The target is a bacterial histidine kinase.

Target sequence: MNILLVDDEKKFASMLAKRLKLRGIKVDYFFDANTAIQRVENCKNYDVAVLDVKMPGMGGIELRRKLSSIDPRMKFIFLTGHGSKNDYKTGISEASYYLPKPLKINDLIETLYVVAPQNEENKNNF

Starting binder sequence: SRRARRFEAAHRVFRRLAAGDGSFSSEDEAVEAVARAARSSGLLFRIYSRIFVQGSRSDDPELARKGRKMLRILRRAVKKNPRLYREFEEVLRE

Here is the predicted structure of the unmutated complex.
Amino acid sequence: MNILLVDDEKKFASMLAKRLKLRGIKVDYFFDANTAIQRVENCKNYDVAVLDVKMPGMGGIELRRKLSSIDPRMKFIFLTGHGSKNDYKTGISEASYYLPKPLKINDLIETLYVVAPQNEENKNNF
Amino acid sequence: SRRARRFEAAHRVFRRLAAGDGSFSSEDEAVEAVARAARSSGLLFRIYSRIFVQGSRSDDPELARKGRKMLRILRRAVKKNPRLYREFEEVLRE
Repeated sequence: MNILLVDDEKKFASMLAKRLKLRGIKVDYFFDANTAIQRVENCKNYDVAVLDVKMPGMGGIELRRKLSSIDPRMKFIFLTGHGSKNDYKTGISEASYYLPKPLKINDLIETLYVVAPQNEENKNNF
Repeated sequence: SRRARRFEAAHRVFRRLAAGDGSFSSEDEAVEAVARAARSSGLLFRIYSRIFVQGSRSDDPELARKGRKMLRILRRAVKKNPRLYREFEEVLRE
């Protein structure tokens, strides 16, 4: 499974990417929306995008719309801040899943394996 | 896949609850729907419990009131499920 991570908090993004890689998950991470869009436009395929909602310039909600227009099969998980109005609005989004900060990494990993388009549901045969 | 479809169905229930704009005909209907969704996905139950706890602690009075209402519904939904009730109480103590 290939993950796109976009979060303007550089230390958080790099640390989260490292922790996911230690769990065998392929992750490319970026600190702004435009570089992430350019990567996807250059035909890099991702199964799930993990997007911070609040970022300078283009936030995660607008970024999702642009990425979805480029690759309609991509799934999205938003990282949301403490007790904000966006937590409730993003909770009503039809195509998106939400995880509150501070992030519990096991919740993210479990969500990734459930929502990824080609998850490991058929690994039952031994 | 069947697992993904069950997850998505539970997610729709929690999204309806979070919207809070009359999508359920009554609080009892919401409690029943949330009870089924929580049994189907403990993950989503934990996630939304944390969202609503954080909302209930907001400086915004509207978000705080909405968060408290959602937590009341969640508590009713899992009150008779010992495992989920313990998870709910743990989230409240965060």

All structures and binding outcomes here are computed predictions, not experimental measurements.

## Mutant 1

What does Arg50→Asp + Gln54→Tyr do to the starting binder? It is predicted to bind much more weakly. In the binder's third helix, Arg50 lies against target Pro100 and Lys104 and hydrogen-bonds to the Pro102 backbone, while Gln54 touches target His82 and bonds to the Lys101 backbone. The mutant has no reliable modelled placement, so its contacts cannot explain the loss.

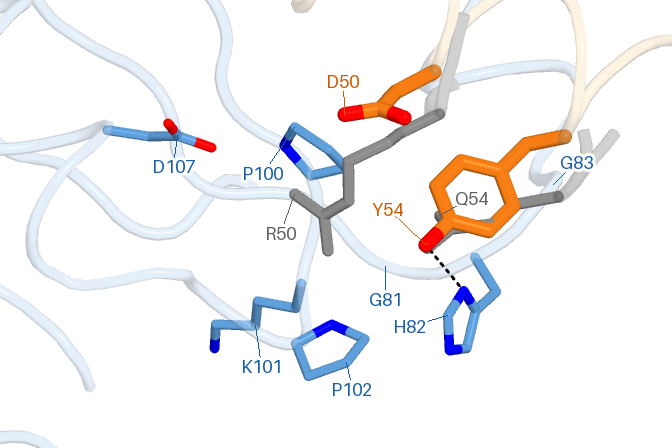
Arg50→Asp + Gln54→Tyr near target Pro100, Lys101 and Pro102, with old side chains gray, new ones orange and target residues blue. Only one of the repeated predictions is pictured each time, with dashes for its possible hydrogen bonds; the text counts only contacts that most of the models share.

## Mutant 2

How does Arg15→Val + Gly55→Val fare? The predicted effect is positive, and this becomes the working design. In the first helix, Arg15 only grazed the target, whereas valine rests against target Ile92, Ser93 and Glu94. In the third, Val55 packs against target Tyr88, which glycine scarcely reached. Both add nonpolar contact, so either could be responsible.

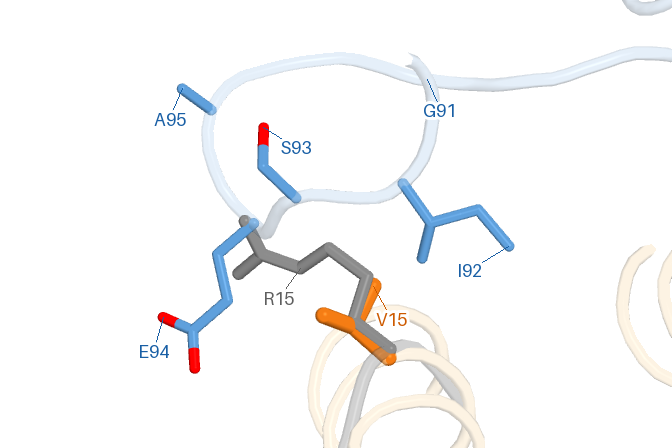
Arg15→Val beside target Ile92, Ser93 and Glu94.

## Mutant 3

Does Ala18→Gly matter? Predicted binding is essentially unchanged, and alanine stays. Its methyl group, on the first helix, touches target Tyr88 and Ile92. Glycine gives that up but hydrogen-bonds to Tyr88 through its backbone, perhaps an even trade.

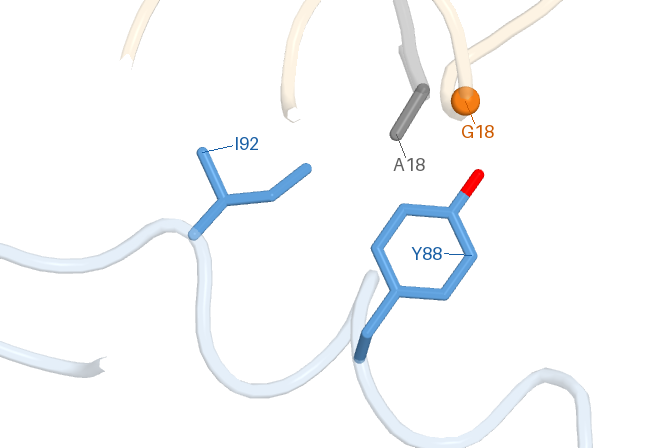
Ala18→Gly beside target Tyr88 and Ile92.

## Mutant 4

What follows from Tyr48→His + Phe52→Tyr in the third helix? Binding is predicted to weaken, and the pair is dropped. Tyr52 sits closer against target Tyr88 than phenylalanine did, but His48 loses a faint contact with target Tyr98. Binder residues 11 and 12 also leave target Glu94, and Val15 leaves Ile92, so loosening along the first helix may be the cost.

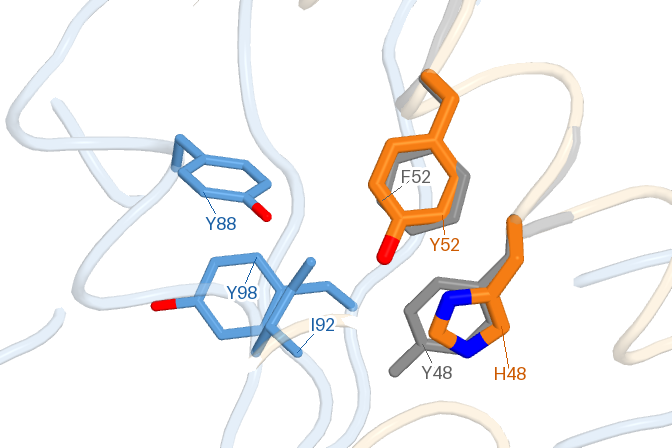
Tyr48→His + Phe52→Tyr with target Tyr88, Ile92 and Tyr98.

## Mutant 5

And Phe7→His + Gln54→Glu? By the model, this mutant is far less likely to bind. Phe7, in the first helix, covers target Tyr97, Val114 and Val115. The smaller, more polar histidine loses Val115. Glu54 bonds to target His82 but gives up the Lys101 backbone, plausibly because it lacks glutamine's amide donor. Either could contribute, and neither is kept.

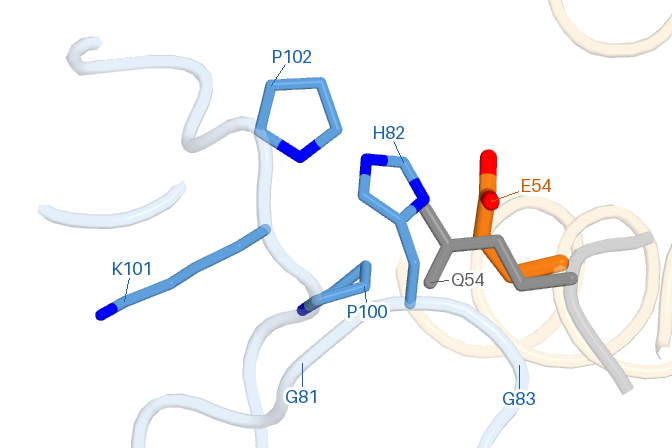
Gln54→Glu near target His82 and Lys101.

## Mutant 6

What happens with Arg50→Ile alone? It is predicted to weaken binding greatly, so arginine remains. Isoleucine still touches target Pro100, but loses Lys104 and cannot donate a side-chain hydrogen bond to the Pro102 backbone. Arginine's reach and polar tip appear to outweigh any repulsion from Lys104.

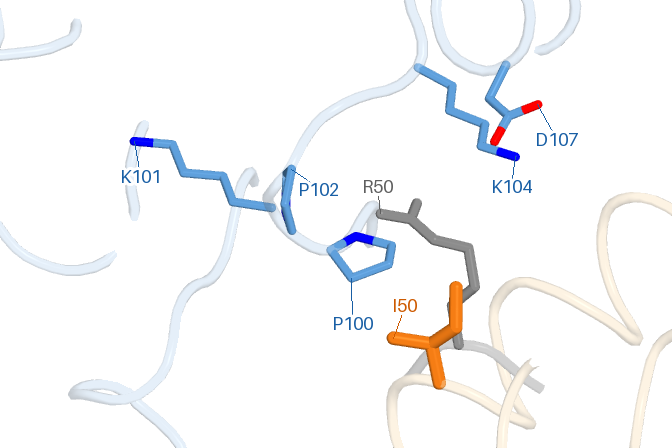
Arg50→Ile with target Pro100, Pro102 and Lys104.

## Mutant 7

Does Lys66→Asn change anything? The model finds no real difference, and lysine stays. Neither side chain makes lasting contact with the target from this spot in the fourth helix, which probably explains the indifference.

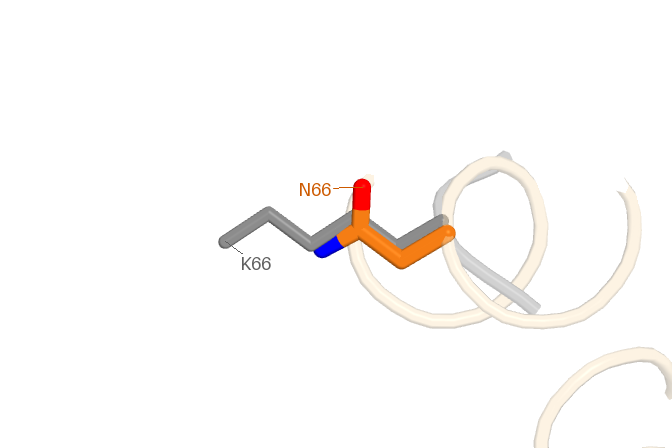
Lys66→Asn, with no target residue near enough to draw.

## Mutant 8

How does His11→Asn + Leu63→Val compare? It is predicted to bind more tightly and becomes the working design. Asn11, in the first helix, keeps histidine's bond to the target Ser96 backbone and its contact with Tyr97, but loses Ser93 and Glu94. Val63, in the fourth, withdraws from target Tyr88. Binder Phe7 gains target Thr111, yet these mostly lost contacts do not readily explain the improvement.

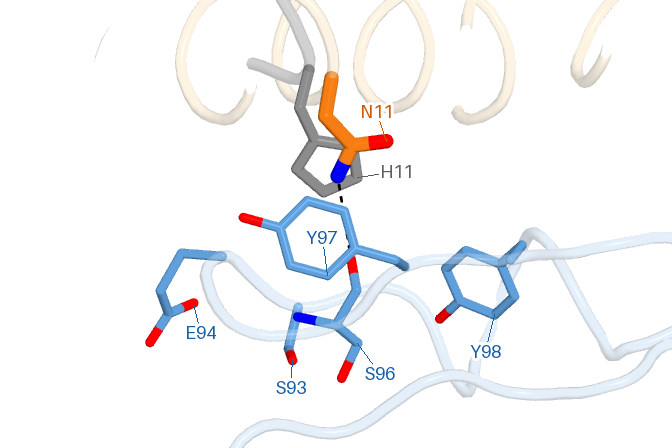
His11→Asn beside target Ser96 and Tyr97.

## Mutant 9

What about Val15→Thr + Leu43→Ile? The predicted effect is negative, and both are discarded. Threonine swaps one of valine's methyl groups for a hydroxyl and only brushes target Ile92, a poorer partner for a polar group. In the third helix, Leu43 lay against target Asp107 and Glu110, and isoleucine keeps only Glu110. Both sites lose packing, so the cause may be shared.

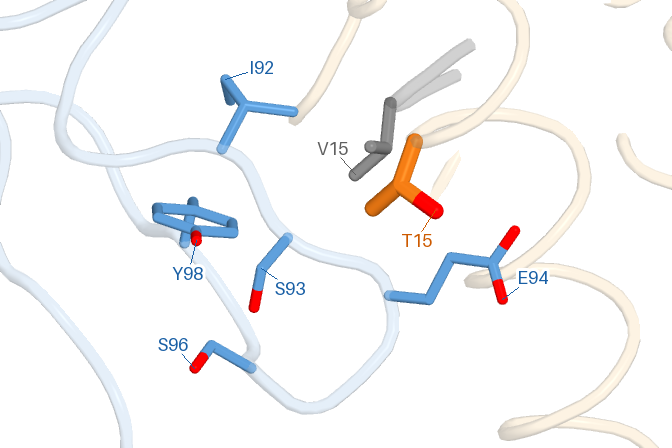
Val15→Thr near target Ile92 and Tyr98.

## Mutant 10

What does Leu43→Ile + Glu94→Gln do? This mutant is predicted to bind more weakly and is set aside. Here Ile43 retains both target Asp107 and Glu110. The binder's terminal Glu94, however, formed a salt bridge with target Lys104 that neutral glutamine cannot make. That is a plausible cause, though isoleucine appears in both this mutant and the last.

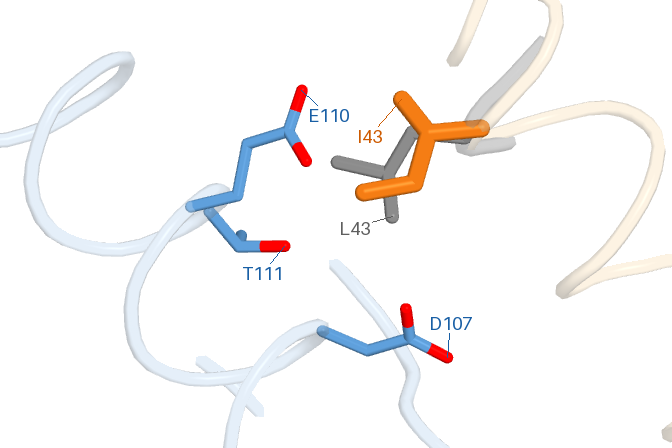
Leu43→Ile with target Asp107, Glu110 and Thr111.

## Mutant 11

Can Arg50→Lys serve? It is less likely to bind, by the model, so arginine stays. Lysine keeps target Pro100 and the like charge near Lys104, but loses the Pro102 backbone bond and the packing against Lys104. Binder Glu94 also loses its salt bridge. Positive charge alone seems no substitute for arginine's longer side chain and broad guanidinium group.

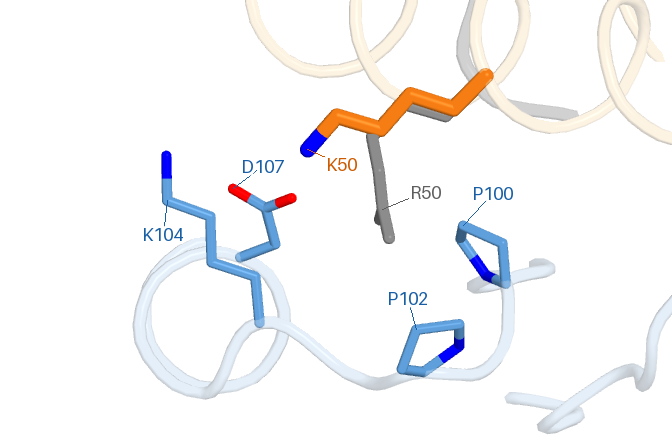
Arg50→Lys with target Pro100, Pro102 and Lys104.

## Mutant 12

How does Glu8→Arg + Asn11→Ala in the first helix turn out? Much weaker binding is predicted, and neither is adopted. Residue 8 only skims the target in either form. Ala11 still touches target Tyr97 but lacks the Ser96 backbone bond that both histidine and asparagine made. That bond is the likelier cause, although the charge reversal could contribute.

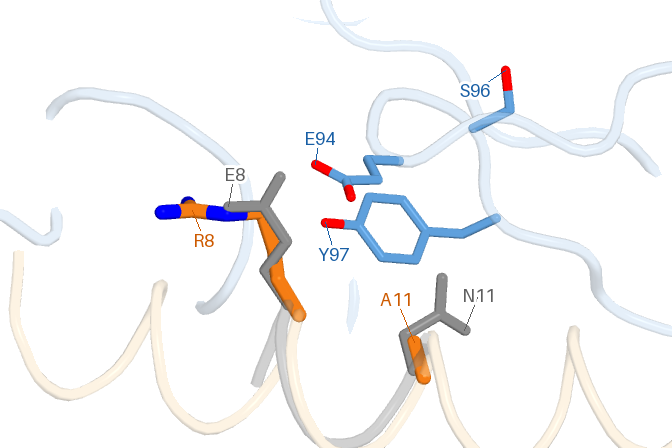
Glu8→Arg + Asn11→Ala near target Glu94, Ser96 and Tyr97.

## Mutant 13

What comes of Phe7→Glu + Ser23→Asp? The pair is predicted to weaken binding and is dropped. Loop residue 23 has no stable target contact before or after. Glu7 keeps target Val114 but loses Tyr97, Thr111 and Val115. As with histidine, a polar replacement seems ill suited to this largely nonpolar patch.

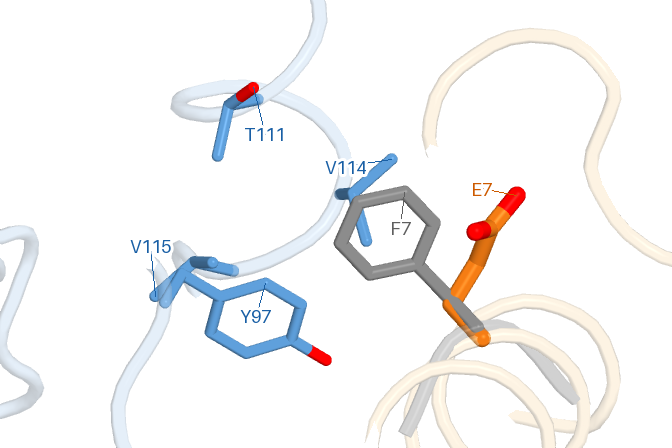
Phe7→Glu with target Tyr97, Thr111, Val114 and Val115.

## Mutant 14

Does Lys66→Arg make a difference? It is predicted to strengthen binding and joins the working design. Unlike lysine or asparagine, arginine reaches target Lys85 and packs against it despite their like charges. Binder Val15 also gains target Tyr88 and Gly91, and binder Ala19 gains Tyr88. The benefit may come partly from this closer seating of the first helix.

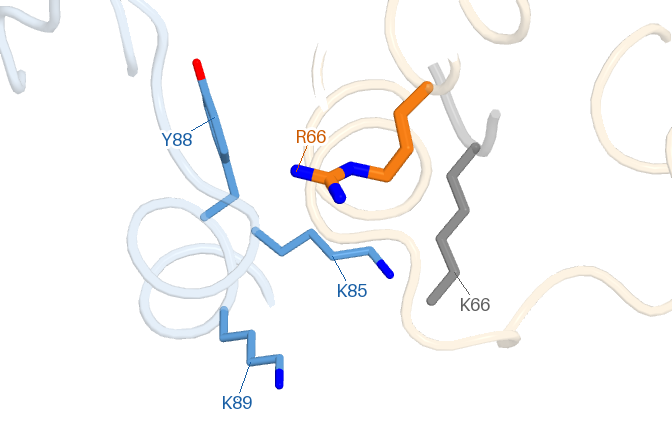
Lys66→Arg near target Lys85, Tyr88 and Lys89.

## Mutant 15

What about Arg46→Tyr + Gln54→Leu in the third helix? The predicted effect is strongly negative, so both are rejected. Arg46 formed salt bridges with target Asp107 and Glu110, whereas uncharged tyrosine merely rests against Lys104 and Asp107. Leucine cannot bond to the target Lys101 backbone as glutamine did. The binder shifts, and its Val15 and Ala19 leave target Tyr88. Lost polar anchoring is a reasonable explanation.

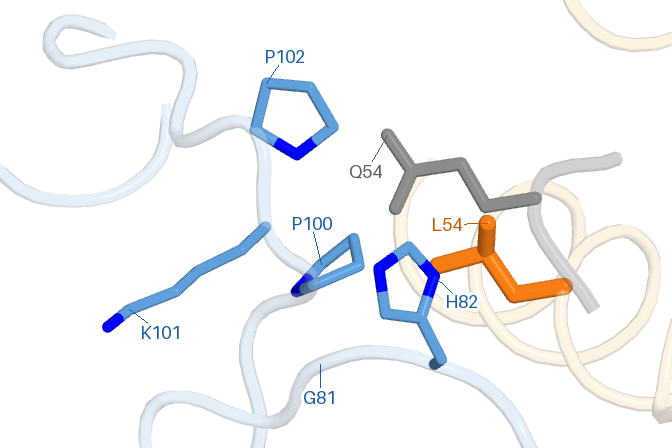
Gln54→Leu near target Pro100, Lys101 and Pro102.

## Mutant 16

How does Val15→Leu + Gln54→His fare? It is predicted to bind about as well, and the working design stands. Leucine meets the same target residues as valine: Tyr88, Gly91, Ile92 and Tyr98. Histidine loses the target Lys101 backbone bond and makes only glancing contacts. Unless leucine compensates, that bond is dispensable, pointing to the partner substitutions in earlier mutants of residue 54.

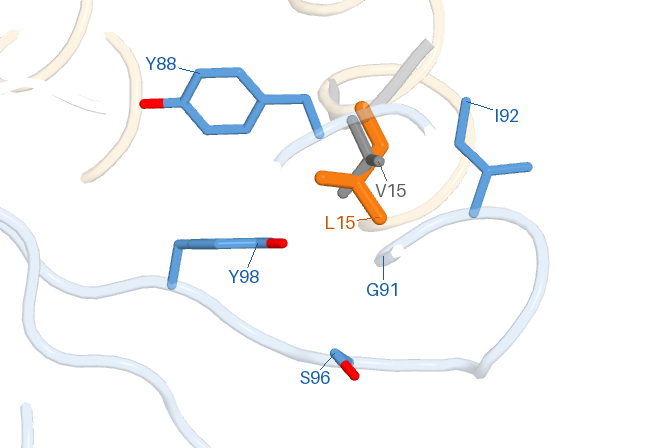
Val15→Leu with target Tyr88, Gly91, Ile92 and Tyr98.

## Mutant 17

What does Ile47→Leu + Arg66→Gln do? By the model it is less likely to bind, and it is not kept. Leu47, in the third helix, preserves isoleucine's contacts with target Leu99 and Asp107. Gln66 leaves target Lys85 and just brushes Lys89, while binder Val15 loses target Tyr88, Gly91 and Tyr98. This largely undoes what arginine brought, suggesting residue 66 as the cause without isolating it.

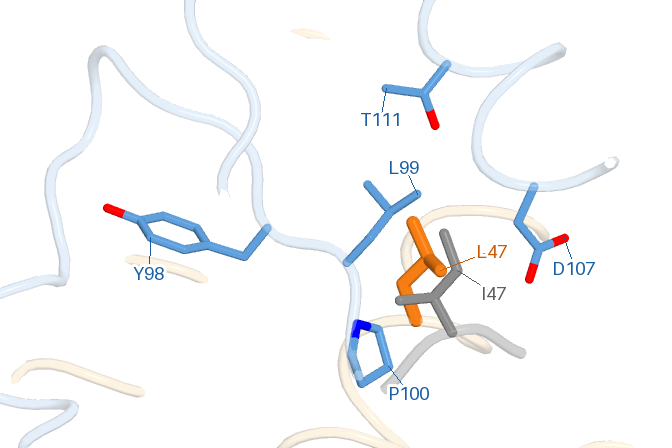
Ile47→Leu beside target Leu99 and Asp107.

## What the target wants

The best design is mutant 14, carrying His11→Asn + Arg15→Val + Gly55→Val + Leu63→Val + Lys66→Arg. It is predicted to bind much more tightly than the starting binder, with a confidently modelled interface.

Final binder sequence: SRRARRFEAANRVFVRLAAGDGSFSSEDEAVEAVARAARSSGLLFRIYSRIFVQVSRSDDPEVARRGRKMLRILRRAVKKNPRLYREFEEVLRE

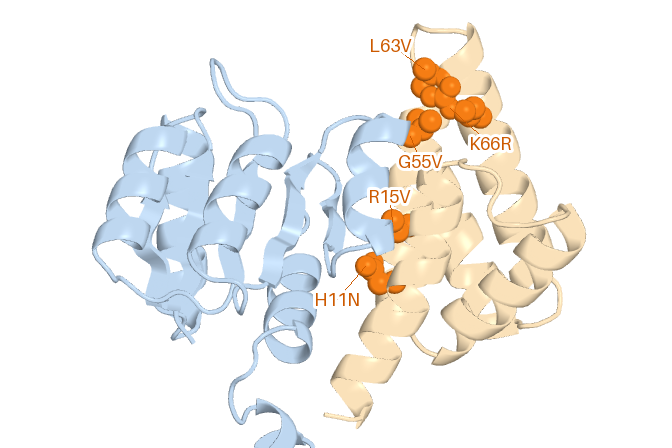
The final complex, with the target pale blue, the binder pale orange and side chains that differ from the start as orange spheres.

Along the binder's first helix, the predictions favor a large nonpolar residue at 7, phenylalanine over target Tyr97, Val114 and Val115. They favor a hydrogen-bonding side chain at 11 for the target Ser96 backbone, and valine or leucine at 15 against target Tyr88 and Ile92.

In the third helix, they favor Arg46 opposite target Asp107 and Glu110, and Arg50 reaching the target Pro102 backbone, with Leu43, Ile47 and Ile51 supplying packing. Residue 54 appears to accept glutamine or histidine. Elsewhere, they favor Arg66 against target Lys85 and an acidic binder residue 94 opposite target Lys104.

The clearest thing to avoid is replacing Arg50, even with lysine. Evidence from paired substitutions also argues against polar residues at 7 or 15, alanine at 11, isoleucine at 43, and removing the charge at 46 or 94.